Editing a nanobody against a moth KIX domain

The target is a KIX domain-containing protein from the pink bollworm, Pectinophora gossypiella, and the sequence used here may be just one domain of it. The site is mostly helical, with nonpolar and aromatic side chains lying among polar and charged ones.

Target sequence: MSGHIQSTELKHWHETVPNELRQHLVHTIVQSIIPGTQKATLIEPRLQNVVNFARSIEEDYYAASSSRSEYYRCIADKVYQFVKEMENIREGCRNQDIYEDITDRLARL

The binder is a 126-residue nanobody, numbered sequentially along its chain rather than by an antibody scheme.

Starting nanobody: QVQLQESGGGLVQAGGSLRLSCAASGSISSNNNMGWYRQAPGKEREFVAGIGVGDFTFYADSVKGRFTISRDNAKNTVYLQMNSLKPEDTAVYYCAVLLDEDNPVALLRPRAIDYWGQGTQVTVSS

This is the structural model for those sequences.
């Protein structure tokens, strides 16, 4: 879909990024926030706020970036940040506690 | 099925350089995503550098400006040039492949990786 919820301008590089890739990137962001197990699935209704948050991040970078490389890099930087935060939490917590802590954090956004 | 063979690890002085290589064989194409990871004693395996579709590259903050990932598609080989090495870079370095060609960002998640190499030790002395 070439139309963007958050953008009023079609950029040339957008033509090289199909909607399926945008969806994969949103899912990657979601999975970097949820603990590294498949127990917290993307279809969980309580996690819809996480999905909406991840989508808003992707939409902002898609609209603001000047190139496909900048877009990927911005998303990669954000995913990297989440992965590092989750690694630190896991080393100090049990998996169940990690899930609850993430949910509490995202409820404050 | 994919096999990965790392080489180039060793002992080096702080400030020195090393170049790691990872030859991939089996069911792999030049469009697959590849990356380098490292694991220090007592720590979890962490992302170091990735290279994906269109030769898009990205790096962990701790190595930006010092490490360069590249690949030779004709040889299905990925390289990690490591310059200005620090004692903190001491770790076992692993090569990895992610078969999801559309999503190179998933390289940032070790749990998303499809195939791992055996690892090569890099030791940086002060």

Every structure and binding effect described here is computed, not measured. A script chooses the edits, always in the nanobody, and each variant is compared with the parent, meaning the best design so far.

The first variant is F56R. In the starting design, F56 of CDR2 rests against target Y72 and R73. This mutant's predicted binding is greatly diminished. The arginine version has no reliable bound structure, so its contacts are unknown. It probably gives up useful ring packing while bringing a positive charge close to target R73.

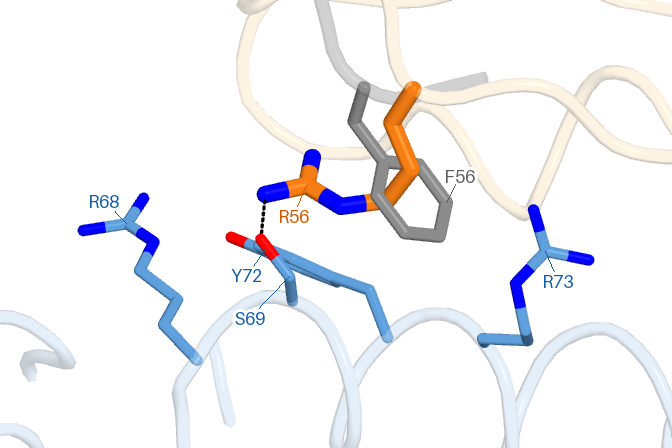
F56R near target R68, S69, Y72 and R73, with the old side chain gray, the new one orange and target residues blue. Dashes in these pictures mark polar contacts in a single prediction; the text follows the consensus of the predictions, so the two can differ.

F56H puts a different ring in place of the same phenylalanine, beside target Y72 and R73. With it installed, the nanobody is predicted to be a far inferior binder. Its placement on the target is again uncertain. Histidine is smaller and more polar than phenylalanine, so both results suggest that this spot needs a broad, nonpolar face.

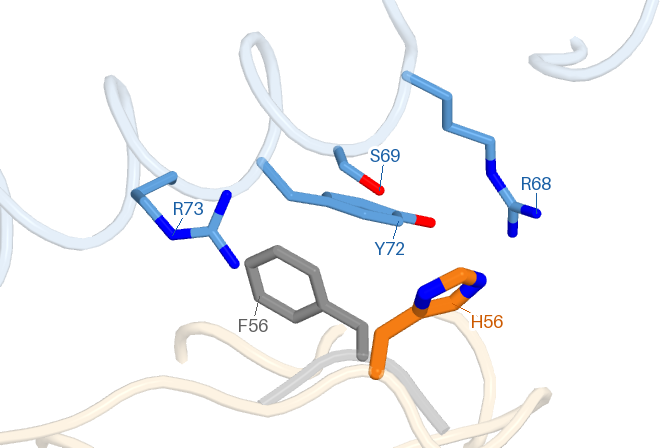
F56H overlaid on the parent's pose, with target R68, S69, Y72 and R73.

S29L changes a CDR1 serine that has no consistent contact with the target. As long as it is included, the nanobody is expected to outbind the parent. The leucine makes no consistent contact either, so the interface doesn't explain the gain, though an effect on the loop's shape is possible. S29L is carried forward into the new parent.

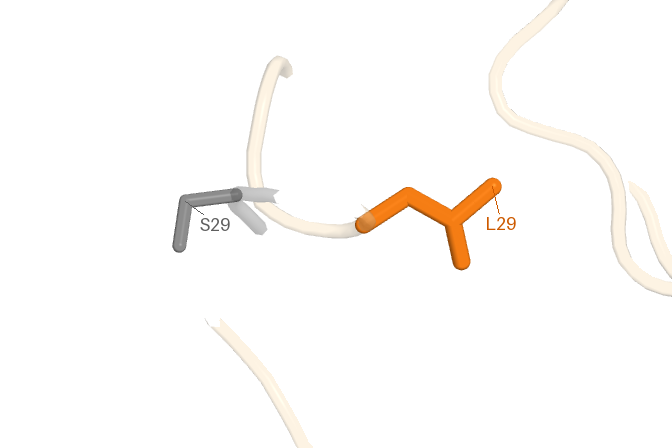
S29L, with no target residue close enough to be drawn.

A106R replaces a CDR3 alanine that only grazes target T28. Applied to the parent, it strongly disfavors binding in the prediction. No dependable pose emerges. A residue with little contact can still have little room, and a long, charged arginine may not fit where a methyl group does.

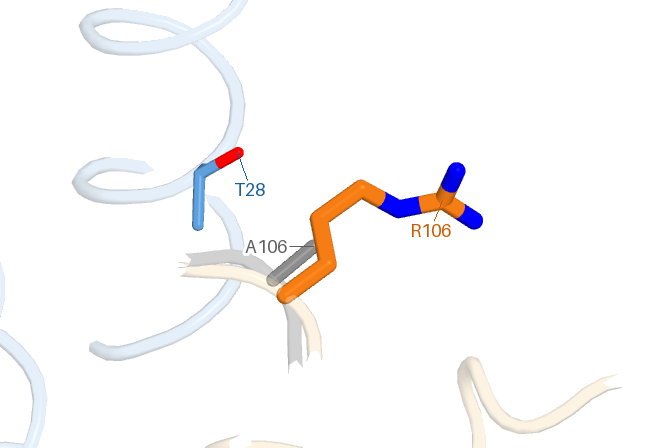
A106R beside target T28.

L108W alters the CDR3 leucine that lies across target A76, V79 and Y80. In its presence, modelled binding appears much diminished. The complex is too uncertain to read contacts from. Tryptophan suits a nonpolar patch chemically, so the likely trouble is the size and rigidity of its double ring.

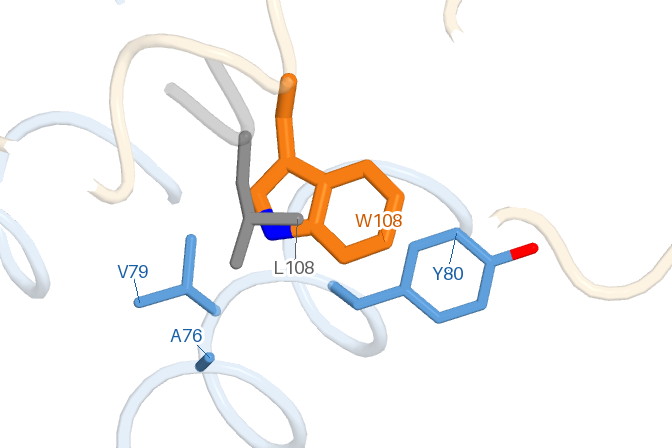
L108W with target A76, V79 and Y80.

V105I adds one carbon to a CDR3 valine nestled among target L25, I75, A76 and V79. The mutant's computed binding is diminished. Isoleucine keeps those neighbors and also reaches target T28 and Y72. Touching more of the target need not mean fitting it better: valine may already fill this hollow, leaving the extra carbon to crowd it.

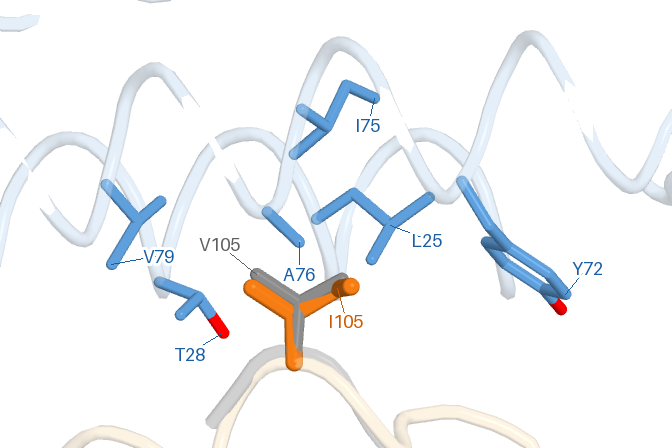
V105I among target L25, T28, Y72, I75, A76 and V79.

D102N removes the charge from a CDR3 aspartate whose backbone hydrogen-bonds to target Y72. With this edit in place, the nanobody is expected to be an inferior binder. The backbone bond survives, and the side chain is nearly the same shape. That points toward charge, perhaps a lost attraction to nearby target R68.

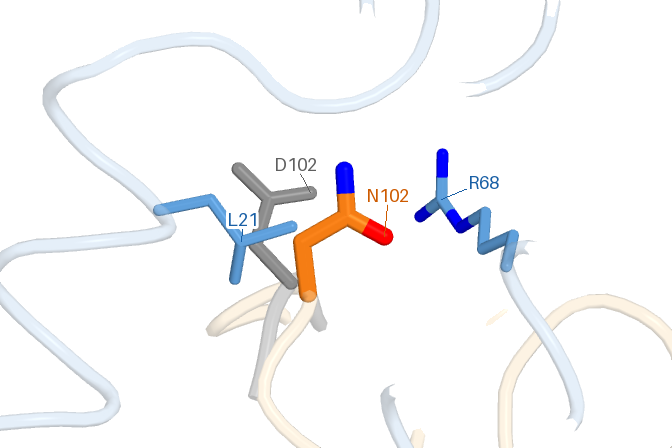
D102N near target L21 and R68.

N103G strips the side chain from a CDR3 asparagine that leans on target H24 and hydrogen-bonds to target T28. As long as the glycine is there, the nanobody is predicted to fall far short of the parent. It finds no convincing position on the target. Glycine cannot supply a side-chain hydrogen bond, and its flexibility may also loosen the loop.

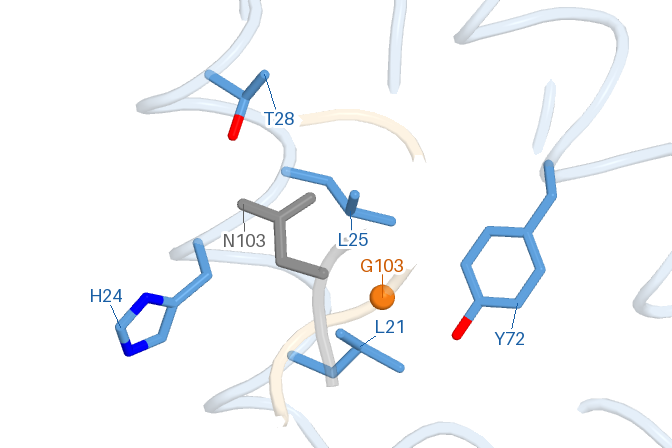
N103G with target L21, H24, L25, T28 and Y72.

V105E puts an acid in place of the valine surrounded by target L25, I75, A76 and V79. Applied to the parent, it is predicted to disfavor binding heavily. The bound arrangement is left unresolved. Burying a carboxylate among hydrocarbon side chains would strip away its water and offer no partner in return, which is the probable cost.

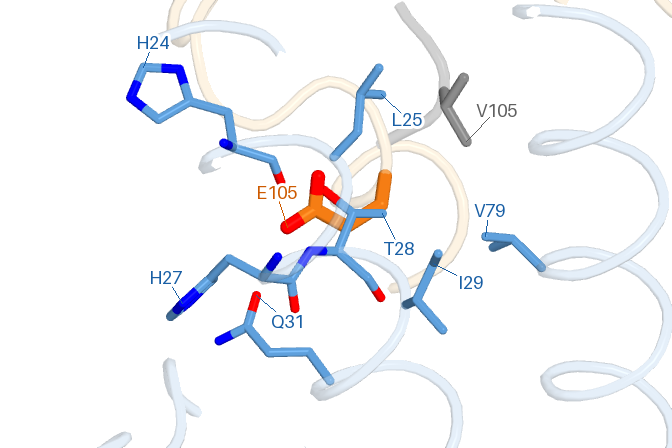
V105E overlaid on the parent's pose, with target residues including L25, T28, I29 and V79.

N103T swaps the asparagine that meets target H24 and T28 for another small polar residue. In its presence, predicted binding appears sharply reduced. There is no trustworthy structure to inspect. Threonine can form hydrogen bonds, but it is shorter and branches close to the backbone, so its hydroxyl may not reach where the amide does.

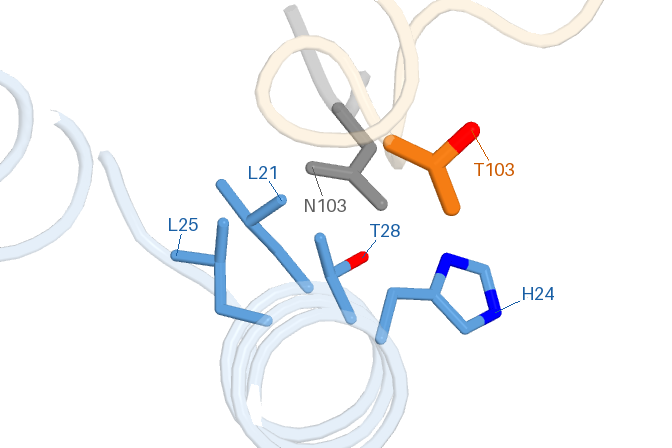
N103T overlaid on the parent's pose, with target L21, H24, L25 and T28.

N103H tries a ring in place of that asparagine, next to target H24 and T28. This mutant's modelled binding is far weaker. Its pose, too, remains in doubt. Histidine offers both a donor and an acceptor, but on a bulkier frame, suggesting that the position depends on exact geometry as well as polarity.

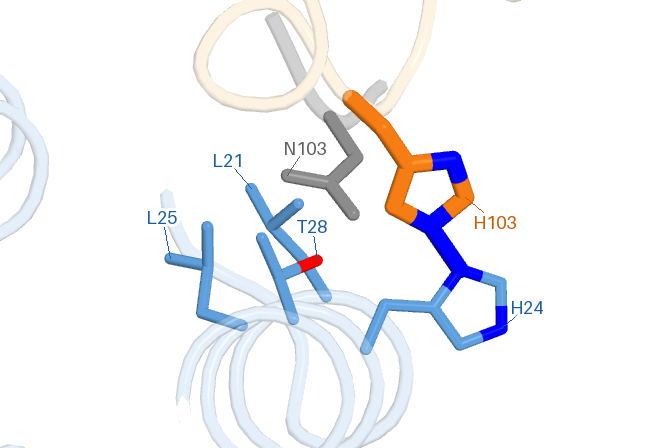
N103H with target L21, H24, L25 and T28.

R109G removes a CDR3 arginine that hydrogen-bonds to target Q31 and lies against Q31 and S32. With it installed, the nanobody is a poorer binder by prediction. Glycine holds no lasting contact with the target. Elsewhere, nanobody T57 loses its backbone hydrogen bond to target R73, while nanobody K64 gains a salt bridge to target D77. The interface seems to shift, and the new bridge apparently cannot make up for leaving this patch uncovered.

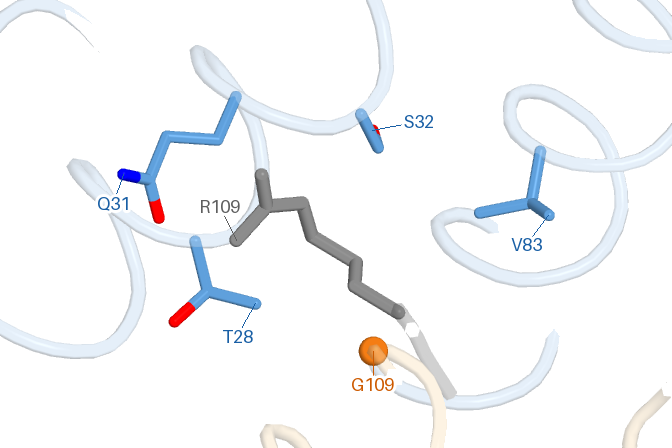
R109G near target T28, Q31, S32 and V83.

R109Y gives the same arginine's place, against target Q31 and S32, to a tyrosine. As long as it is included, the nanobody is expected to underperform the parent. Tyrosine hydrogen-bonds to the backbone of target T28 and S32 and presses against both, as well as target V79. Nanobody V105 also picks up target T28, but the salt bridge from nanobody E44 to target R90 disappears, as does a close approach of like charges between nanobody E46 and target E87. The rigid ring may win its local contacts by nudging the rest of the nanobody out of position.

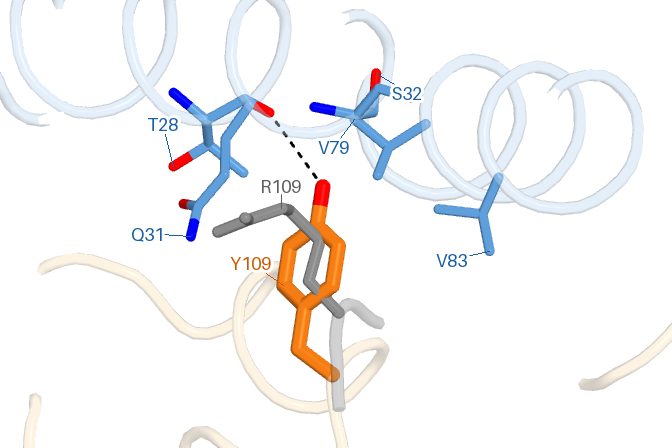
R109Y with target T28, Q31, S32, V79 and V83.

V105H brings a polar ring to the valine's seat among target L25, I75, A76 and V79. Applied to the parent, it strongly disfavors computed binding. The nanobody cannot be placed with any assurance. Taken with the isoleucine and glutamate variants, this suggests a hollow that is both tight and nonpolar, and histidine suits it in neither respect.

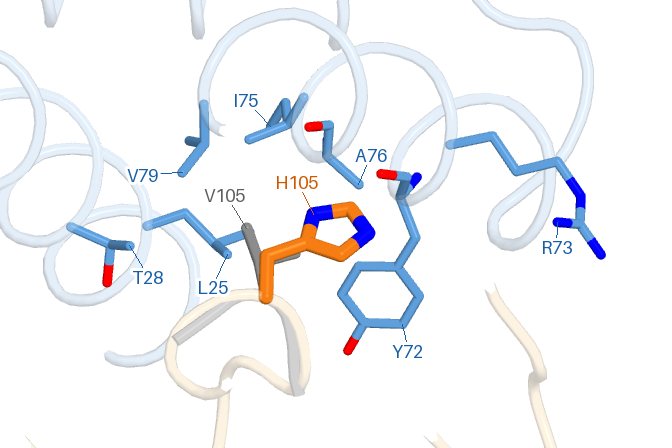
V105H overlaid on the parent's pose, with target residues including L25, Y72, I75, A76 and V79.

F58L replaces a CDR2 phenylalanine that rests on target A76. In its presence, predicted binding appears enhanced. Leucine only brushes target R73 and A76, and nanobody V105 loses touch with target I75, so the contacts don't account for the improvement. A smaller side chain may let the neighboring residues settle more comfortably. F58L joins S29L in the parent.

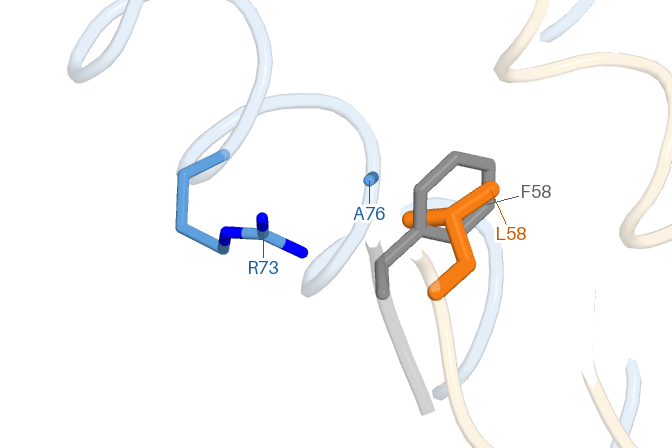
F58L beside target R73 and A76.

L108E places a charge where leucine covers target A76, V79 and Y80. The mutant's predicted binding is severely diminished. No credible bound structure results. Glutamate is close to leucine in size but poorly matched to a nonpolar surface, so alongside the tryptophan result it implies that both shape and hydrophobicity matter here.

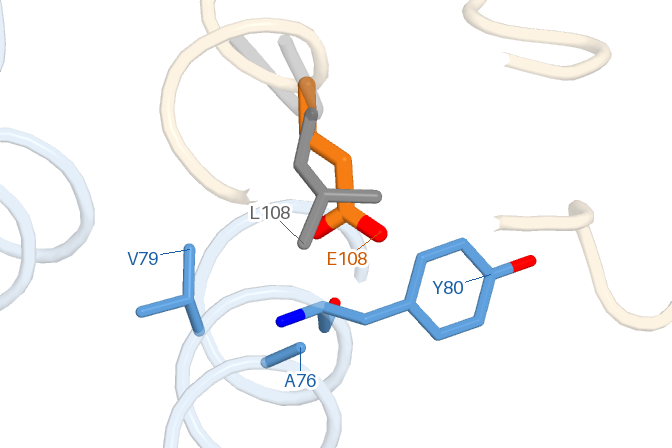
L108E overlaid on the parent's pose, with target A76, V79 and Y80.

R111S shortens a CDR3 arginine that touches target P35 and sits near the like charge of target R90. With it installed, the nanobody is predicted to be a roughly equivalent binder. Serine has no regular contact with the target, and nanobody E44 is no longer close to the similarly charged target E87. Lost packing and eased repulsion may cancel, or the position may simply matter little. The parent keeps R111.

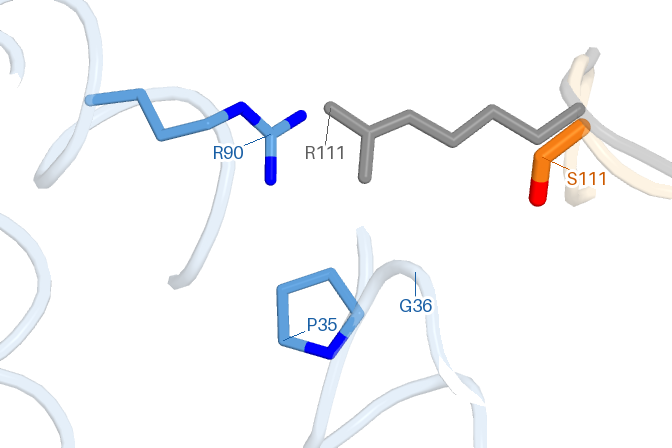
R111S near target P35, G36 and R90.

R109L puts a leucine in place of the arginine that hydrogen-bonds to target Q31 and contacts Q31 and S32. As long as it is included, the nanobody is expected to bind better than the parent. Leucine gives up the hydrogen bond and settles against target T28 and S32. Like charges also move apart, nanobody E44 from target E87 and nanobody R111 from target R90. Removing arginine's charge is unlikely to be the whole story, since glycine and tyrosine do that too, albeit in an earlier parent. Leucine probably covers the patch without the bulk of a ring. R109L is carried forward.

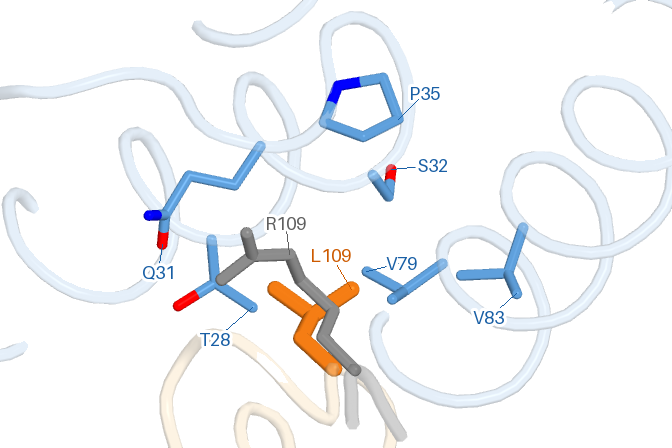
R109L with target T28, Q31, S32, P35, V79 and V83.

N103M exchanges the asparagine that hydrogen-bonds to target T28 for a flexible, nonpolar side chain. Applied to the parent, it is predicted to disfavor binding by a wide margin. Methionine lies against target L21, H24 and L25, but the bond to T28 is gone. All the replacements tried here fare badly, which suggests that asparagine's compact amide provides something that added packing cannot.

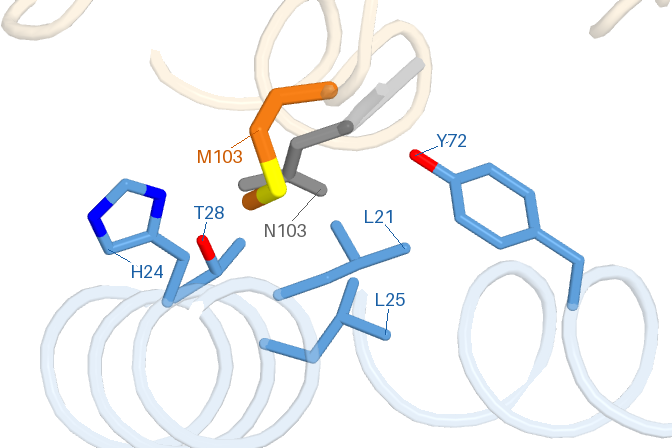
N103M among target L21, H24, L25, T28 and Y72.

The best design overall carries S29L, F58L and R109L. Its predicted binding is far better than that of the starting nanobody, and its interface is modelled with confidence.

Final nanobody: QVQLQESGGGLVQAGGSLRLSCAASGSILSNNNMGWYRQAPGKEREFVAGIGVGDFTLYADSVKGRFTISRDNAKNTVYLQMNSLKPEDTAVYYCAVLLDEDNPVALLLPRAIDYWGQGTQVTVSS

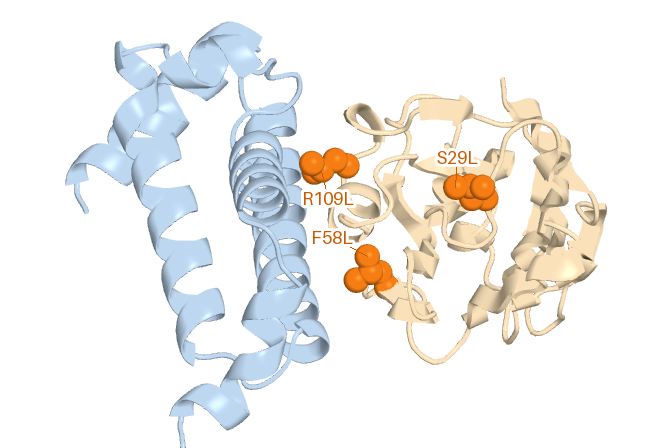
The final complex, with the target pale blue, the nanobody pale orange and the side chains that differ from the start shown as orange spheres.

What the predictions favor for this target is a closely fitted nonpolar center. Nanobody position 105 does best with a small valine among target L25, I75, A76 and V79, and position 108 with a leucine over target A76, V79 and Y80. Position 56 prefers phenylalanine against target Y72 and R73, and alanine is the safer choice at 106. Leucine is favored at 109, against target T28 and S32, and also at 29 and 58, for reasons the contacts leave open.

Around that center, the predictions favor specific polar partners: asparagine at nanobody position 103 for its hydrogen bond to target T28, and aspartate at 102, which forms a salt bridge with target R68 in the final model. That model also has nanobody D100 bonding to target H24, T57 to target R73, and framework E44 and E46 pairing with target R90 and K84, although no edit tests these. Position 111 accepts either arginine or serine.

The changes to avoid, by these predictions, are charged or polar side chains at nanobody positions 56, 105 and 108, extra bulk at 105, 106 and 108, glycine or tyrosine at 109, and the loss of either the amide at 103 or the negative charge at 102. On this surface, fit appears to matter more than how much of the target a side chain touches.